Target, an OmpA family protein from Rhizobiaceae (possibly a single domain): MASLHLTNYSAGVYQLSSSQRTAIEHFVHTFEDTGLTFVVNGFSSSTADHERNLALSTARAAAVSELLVRLGVANDKIEQRSFGERLFSGNAGDGQITQSVLIHAE

Starting binder, a nanobody: DVQLVESGGGLVQPGGSLRLSCAASESISDDDFMAWYRQGPGEQRELVAVIGSGGFEYYADSVKGRFTISRDNAKNMVYLLMSNLRPEDTAVYYCNRLLGGPWGQGTQVTVSS

A model of the two together, with the target as the first chain:
């Protein structure tokens, strides 16, 4: 299992930066012929109500997953999860990065 | 803002199928993710499916393999084809952009014998 953790999202932003896109492209190229599943986990901070925080984390995961599809990853090799604020902002200690996407190849 | 109107709900027996439609008042941007949500009696609204413009599709575990989301940008339409319906699929179904504005009226789906 390998992981890529995308950070440096501004609050409310789900669109990928050029550096985030480049990191994803390299990650996919490394694993594109392995038959592994890409698990895309989206996160947000607790700055809005739960429904909006969940929607933001979902949009972040969706933006990454859409790029995976454009790079040739089949939909059935992508598993998307979205957590809103709950795993990092509600239960995490100091210093946890909440505005992020975590990708596993497994 | 794009106005979104849901239709196609109804009463159906377990194992049945329905196709929900979502009509947009104007073109849906290629950058927008479109989604179906549902809200059962006494429950919080939950995400059911998402579709991107580039072929990405997402489904909640509870509906994976039974529901299919699709979009027709030329007609400003988003669809949800629901198969093998179960009583627990009973809900008001809503269409929206993934980070969209106000919710519409929705369309009621009732799965009962």
């Amino acid at each position: 299992m390998a992981s890529l953790h995308l950070t440096n999202y501004s609050a409310g932003v789900y669109q990928l930066s050029s550096s985030q896109r480049t990191a994803i492209e390299h990650f996919v190229h490394t694993f594109e012929d392995t038959g592994l599943t890409f698990v895309v986990n989206g996160f947000s901070s607790s700055t809005a109500d739960h429904e909006r925080n969940l929607a933001l984390s979902t949009a972040r995961a969706a933006a990454v997953s859409e790029l995976l599809v454009r790079l040739g990853v089949a939909n059935d090799k992508i598993e998307q999860r979205s957590f809103g604020e709950r795993l990092f902002s509600g239960n995490a200690g100091d210093g946890q990065i909440t505005q992020s996407v975590l990708i596993h190849a497994e | 803002d794009v106005q979104l109107v849901e239709s196609g709900g109804g009463l159906v027996q377990p194992g049945g199928s329905l196709r929900l439609s979502c009509a947009a008042s104007e073109s849906i941007s290629d950058d927008d993710f479109m989604a179906w949500y549902r809200q059962g009696p006494g429950e919080q609204r939950e995400l059911v499916a998402v579709i991107g413009s580039g072929g990405f599709e997402y489904y909640a575990d509870s509906v994976k393999g039974r529901f299919t989301i699709s979009r027709d940008n030329a007609k400003n339409m988003v669809y949800l084809l629901m198969s093998n319906l179960r009583p627990e699929d009973t809900a008001v179904y809503y269409c929206n952009r993934l980070l969209g504005g106000p919710w519409g009226q929705g369309t009621q789906v009732t799965v009962s014998s």

The site is a largely helical face of the target, running from Glu51 to Arg70, flanked by Tyr14 and Asn75 in loops and Gln80 in a strand. The nanobody, numbered sequentially along its chain, meets it with all three CDR loops and part of its framework. All structures and effects on binding here come from computation, not experiment.

Each variant is built on the incumbent, the best design so far, and compared with it. Mutations are always in the binder.

## Variant 1

What does F56P/L98F, spanning CDR2 and CDR3, do?

It is predicted to weaken binding greatly, and no reliable pose emerges. Binder Phe56 originally lies against target Ala62, Ser65, Glu66, Val69 and Gln80, while Leu98 rests on target Thr58 and Ala59. Proline removes an aromatic ring and a backbone NH, and phenylalanine may crowd the helix. Either could be responsible.

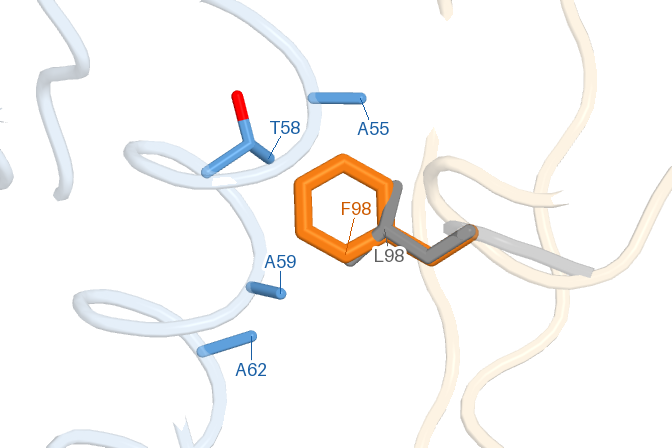
L98F overlaid on the earlier pose near target Thr58 and Ala59, with the old side chain gray, the new one orange and target residues blue. Only one of the repeated predictions is pictured each time, with dashes for its possible hydrogen bonds; only those that persist from model to model count as bonds in the text.

## Variant 2

How does G54K/L98N, in the same loops, fare?

It ranks far lower, without a dependable pose. Binder Gly54 has a backbone hydrogen bond to target Glu66, an arrangement that a long lysine may disturb. Asparagine at 98 also puts a polar amide where leucine covers the target's small Thr58 and Ala59.

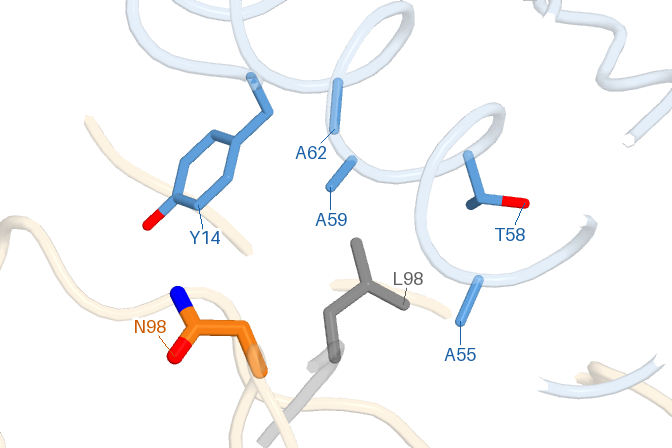
L98N overlaid on the earlier pose, near target Thr58 and Ala59.

## Variant 3

What follows from S53G in CDR2?

Computed binding goes up, and this becomes the incumbent. Binder Ser53's hydrogen bond to target Arg70 gives way to one between the Gly53 backbone and target Glu66. Having no side chain probably lets the loop settle more comfortably against the helix.

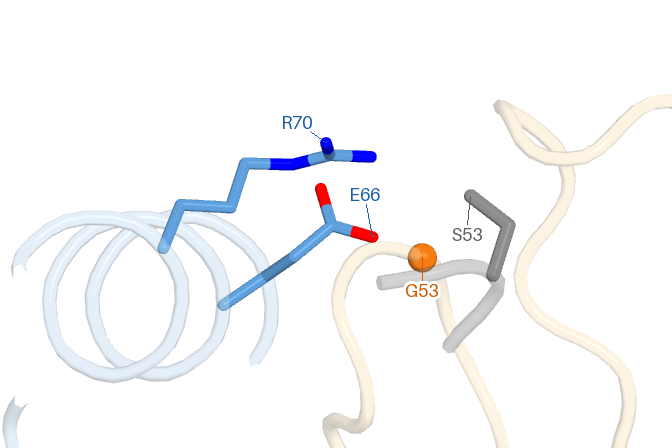
S53G with target Glu66 and Arg70.

## Variant 4

What is the effect of F33T in CDR1?

This mutation is predicted to diminish binding sharply, leaving the pose uncertain. Binder Phe33 covers target Tyr14, Ala62, Ala63 and Glu66. Alanines leave room on a helix surface for a broad ring, and a short, polar threonine presumably cannot fill it.

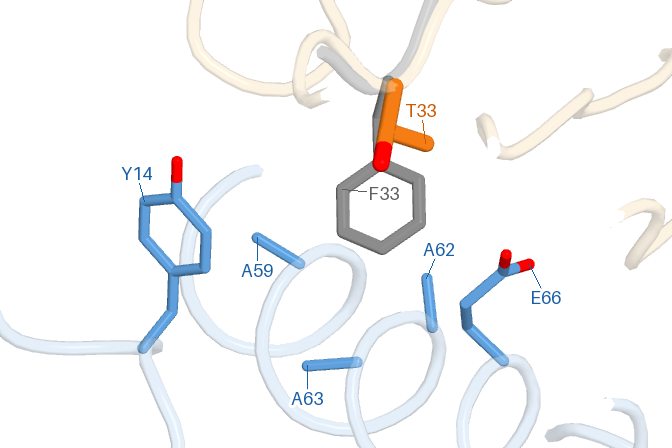
F33T with target Tyr14, Ala59, Ala62, Ala63 and Glu66.

## Variant 5

Where does the CDR2 pair G52Y/G53I rank?

It ranks far lower, and no convincing complex forms. In the incumbent, binder Gly52 grazes target Glu66 and Gly53 hydrogen-bonds to it. Two bulky side chains probably cannot fit where the backbone runs so close to the target.

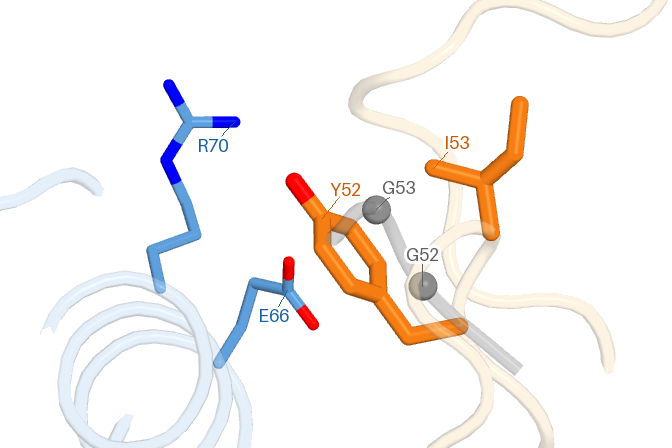
G52Y/G53I with target Glu66 and Arg70.

## Variant 6

What happens with D30Y/G55P, in CDR1 and CDR2?

Computed binding goes down steeply, with no trustworthy pose. Binder Asp30 only brushes target Glu66, whereas the Gly55 backbone bonds to target Asn75. Proline could distort that turn, but tyrosine also adds bulk and removes a charge, so the cause stays open.

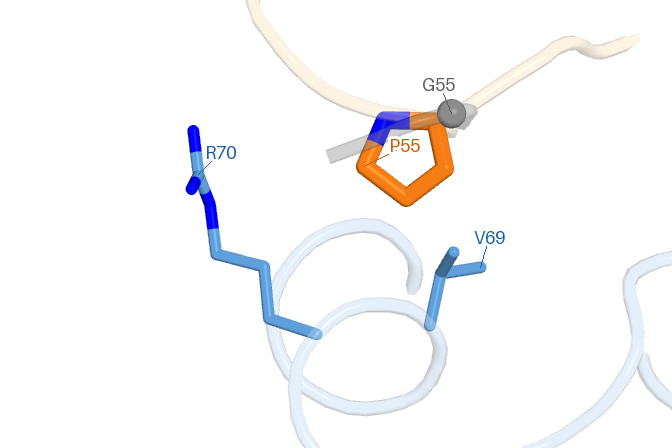
G55P overlaid on the earlier pose, near target Val69 and Arg70.

## Variant 7

How does F56L in CDR2 compare?

It is predicted to weaken binding. Binder Leu56 keeps target Ala62, Ser65 and Glu66, and makes a backbone hydrogen bond to the last, but loses Val69 and Gln80. Hydrophobicity alone seems insufficient here without the reach of an aromatic ring.

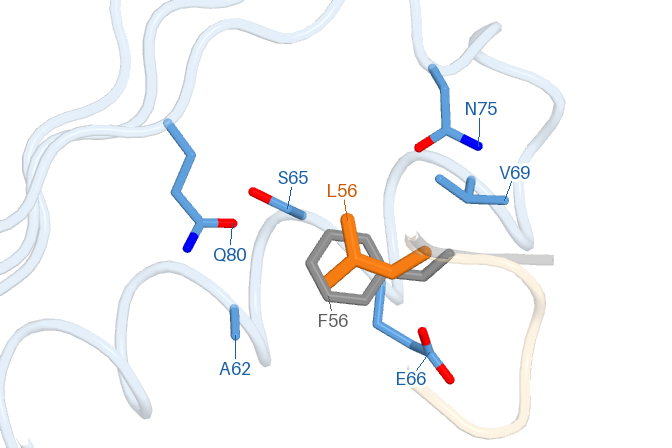
F56L with target residues including Glu66, Val69 and Gln80.

## Variant 8

What comes of F33L/G52A, in CDR1 and CDR2?

The pair ranks lower. Binder Leu33 retains target Tyr14 and Ala62 and picks up Ala59, but gives up Ala63 and Glu66. Binder Ala52 now presses on Glu66, and Gly53's bond to that residue disappears. The new methyl may push the loop away, though the missing ring could matter as much.

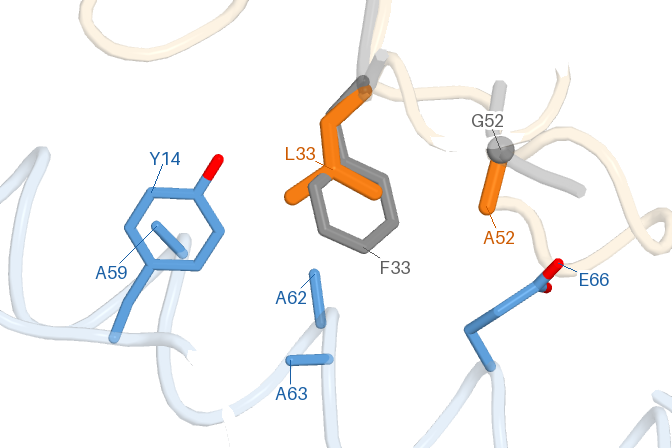
F33L/G52A with target Tyr14, Ala59, Ala62, Ala63 and Glu66.

## Variant 9

What does E57T/Y58F do at the end of CDR2?

It is predicted to boost binding, and both mutations are carried forward. Binder position 57 keeps its backbone hydrogen bond to target Asn75, and the ring at 58 still leans on target Gln80. These unchanged contacts do not explain the gain or show which mutation supplies it.

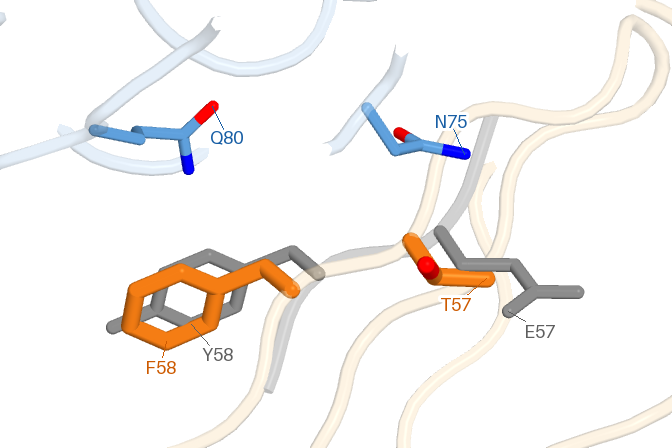
E57T/Y58F with target Asn75 and Gln80.

## Variant 10

How does D30S in CDR1 affect the ranking?

The variant ranks lower. Binder Asp30 sits at the fringe of target Glu66 and Arg70, while serine makes no lasting contact. A negative charge near Arg70 may help even without a salt bridge.

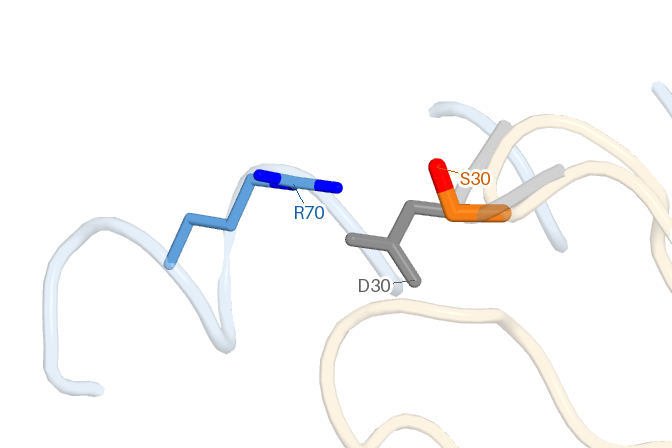
D30S with target Arg70.

## Variant 11

What is the result of L98S/L99V in CDR3?

Predicted binding goes down heavily, and the binder cannot be placed with confidence. Its Leu98 covers target Thr58 and Ala59, and its Leu99 covers target Tyr14, Ala55, Leu56 and Ala59. Shortening both, and making one polar, probably strips this largely nonpolar patch of its partners.

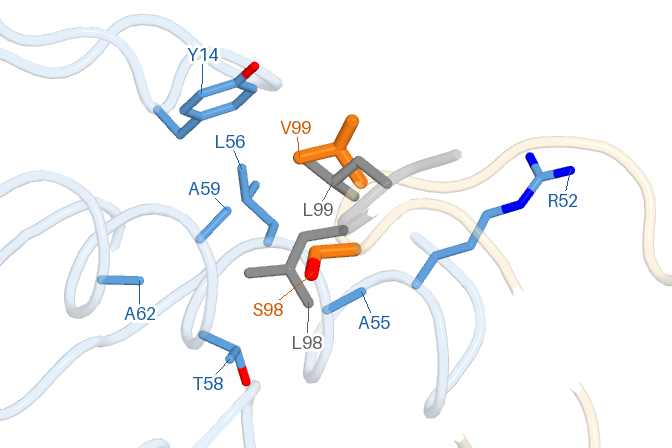
L98S/L99V with target residues including Tyr14, Leu56, Thr58 and Ala59.

## Variant 12

What about D30E in CDR1?

Computed binding is essentially unchanged, so the incumbent stays. Binder Glu30 no longer reaches target Glu66 but still skims Arg70. Set beside D30S, this suggests that the charge matters more than the side chain's length.

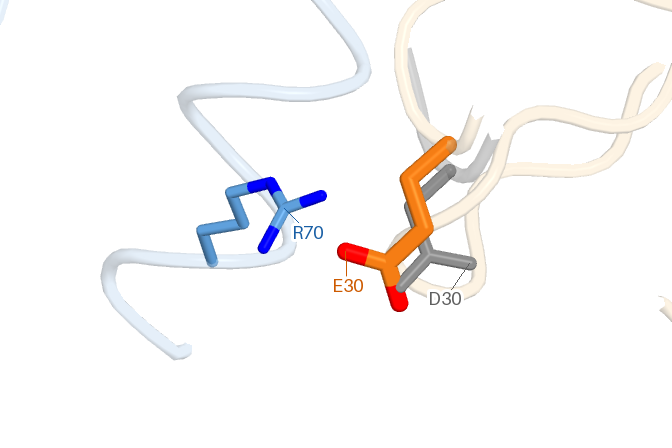
D30E with target Arg70.

## Variant 13

How does the CDR2 pair G54A/F56Y perform?

It is predicted to diminish binding. Binder Ala54 keeps its backbone bond to target Glu66 and adds packing on Glu66 and Arg70, while binder Gly55 gains a backbone bond to Glu66. Tyr56 retains the ring's packing but trades its own Glu66 bond for a hydrogen bond to target Gln80. The added contacts do not account for the decline.

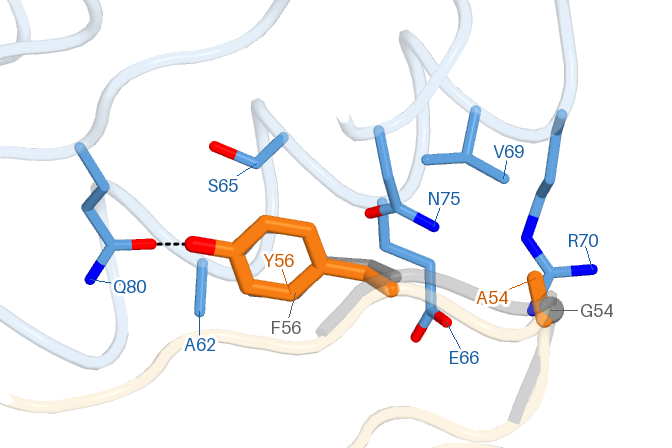
G54A/F56Y with target residues including Glu66, Arg70 and Gln80.

## Variant 14

And G55D/F56Y, also in CDR2?

This pair is predicted to strengthen binding and becomes the incumbent. Binder Asp55 preserves the backbone bond to target Asn75. Tyr56 lies on target Ala62, Ser65, Glu66 and Val69 and hydrogen-bonds to Gln80, although binder positions 54 and 56 lose their backbone bonds to Glu66.

Since F56Y appears in the previous variant too, its partner mutation evidently matters: Ala54 may hinder, Asp55 may help, or both. Tyrosine's own contribution is not isolated.

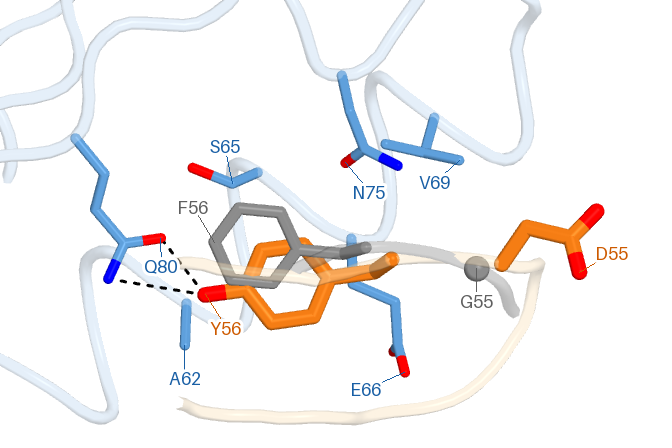
G55D/F56Y with target residues including Glu66, Asn75 and Gln80.

## Variant 15

What does G53N/G54K do within CDR2?

It ranks far lower. Binder Asn53 maintains the backbone bond to target Glu66, but Lys54, replacing a glycine that just grazes target Val69 and Arg70, brings a positive charge close to that arginine. Binder Thr57 also loses its bond to target Asn75. Repulsion and a shifted loop are plausible causes, though asparagine may contribute.

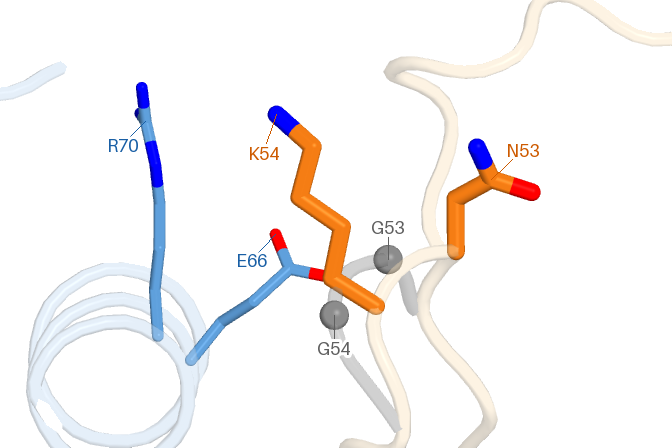
G53N/G54K with target Glu66 and Arg70.

## Variant 16

What changes with G100Q in CDR3?

Predicted binding holds about level, and the mutation is not kept. Binder Gly100 has only a glancing contact with target Arg52, whereas glutamine rests on target Glu51. This edge of the site appears to have room for the side chain but little to offer it.

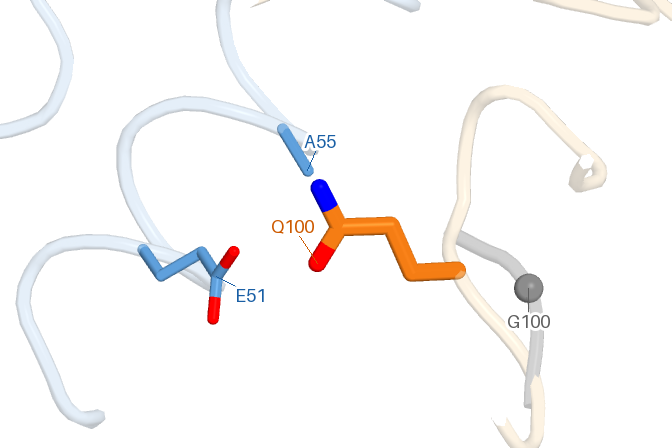
G100Q with target Glu51 and Ala55.

## Variant 17

How does Y56R/G100K, across CDR2 and CDR3, turn out?

Computed binding goes down drastically, and no credible pose remains. Arginine replaces the binder ring that spans target Ala62 to Val69 and bonds to Gln80, while lysine introduces a positive charge at a position near target Arg52. Losing the ring fits the earlier F56L result, but the two effects cannot be separated.

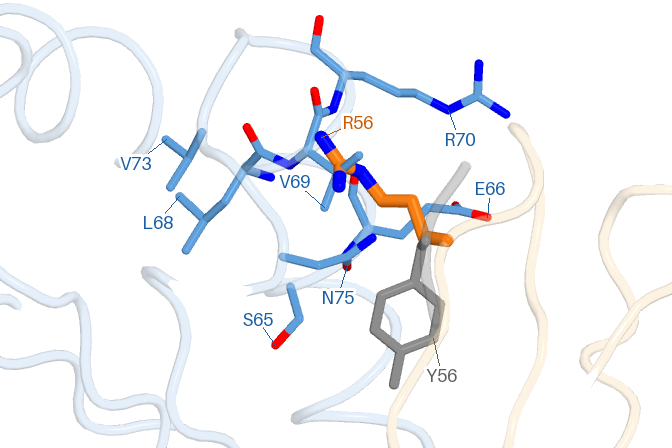
Y56R overlaid on the earlier pose, near target Glu66, Val69 and Arg70.

## Variant 18

What is the effect of D30P/G54P, in CDR1 and CDR2?

The pair is predicted to weaken binding. Binder Asp30 and Gly54 lightly touch target Glu66 and Val69/Arg70 respectively, but neither proline holds a contact. Binder Tyr56 also loses target Val69, and Thr57 its bond to Asn75. A stiffened CDR2 may be pulling away, with the lost charge at 30 possibly adding to the cost.

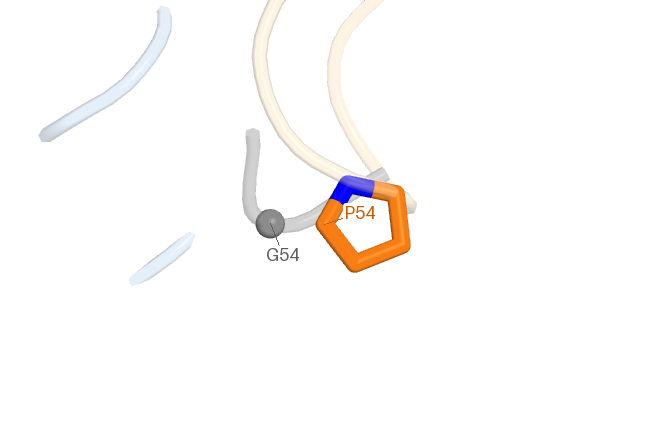
G54P with the old binder overlaid on the new pose and no target residue close enough to draw.

## What the target wants

The best design is variant 14, which carries S53G/G55D/F56Y/E57T/Y58F. It ranks far higher than the start and has a confidently modelled interface.

Its sequence: DVQLVESGGGLVQPGGSLRLSCAASESISDDDFMAWYRQGPGEQRELVAVIGGGDYTFYADSVKGRFTISRDNAKNMVYLLMSNLRPEDTAVYYCNRLLGGPWGQGTQVTVSS

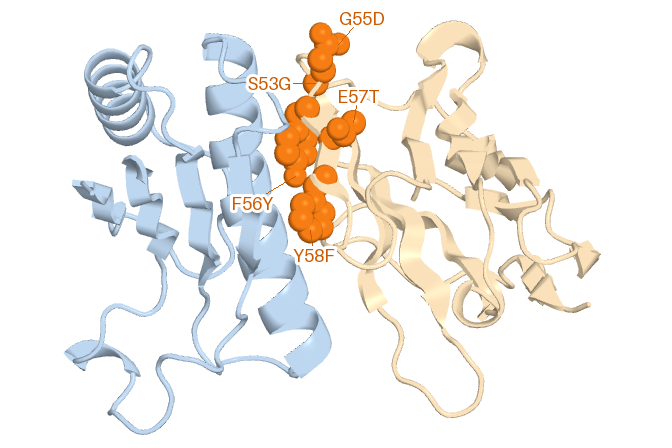
The final complex, with the target pale blue, the binder pale orange and side chains that differ from the start as orange spheres.

The predictions favor aromatic rings at binder positions 33 and 56: Phe33 over the target's Tyr14, Ala62, Ala63 and Glu66, and Tyr56 along Ala62 to Val69, within reach of Gln80. Leucines at 98 and 99 cover the neighboring patch around target Ala55, Leu56 and Ala59, although they are only tested in paired mutations. Binder Arg45 forms a salt bridge with target Glu51 but is never varied.

In CDR2, the predictions favor glycines at 52 to 54, which probably let the backbone approach target Glu66. Binder Asp55 and Thr57 bond to target Asn75 through their backbones, and Phe58 rests on Gln80. An acidic residue is preferred at binder position 30, near target Arg70.

The changes to avoid, on these predictions, are smaller side chains at the aromatic and leucine positions, bulk at 52 to 54, prolines in CDR2, and positive charge close to the target's Arg70.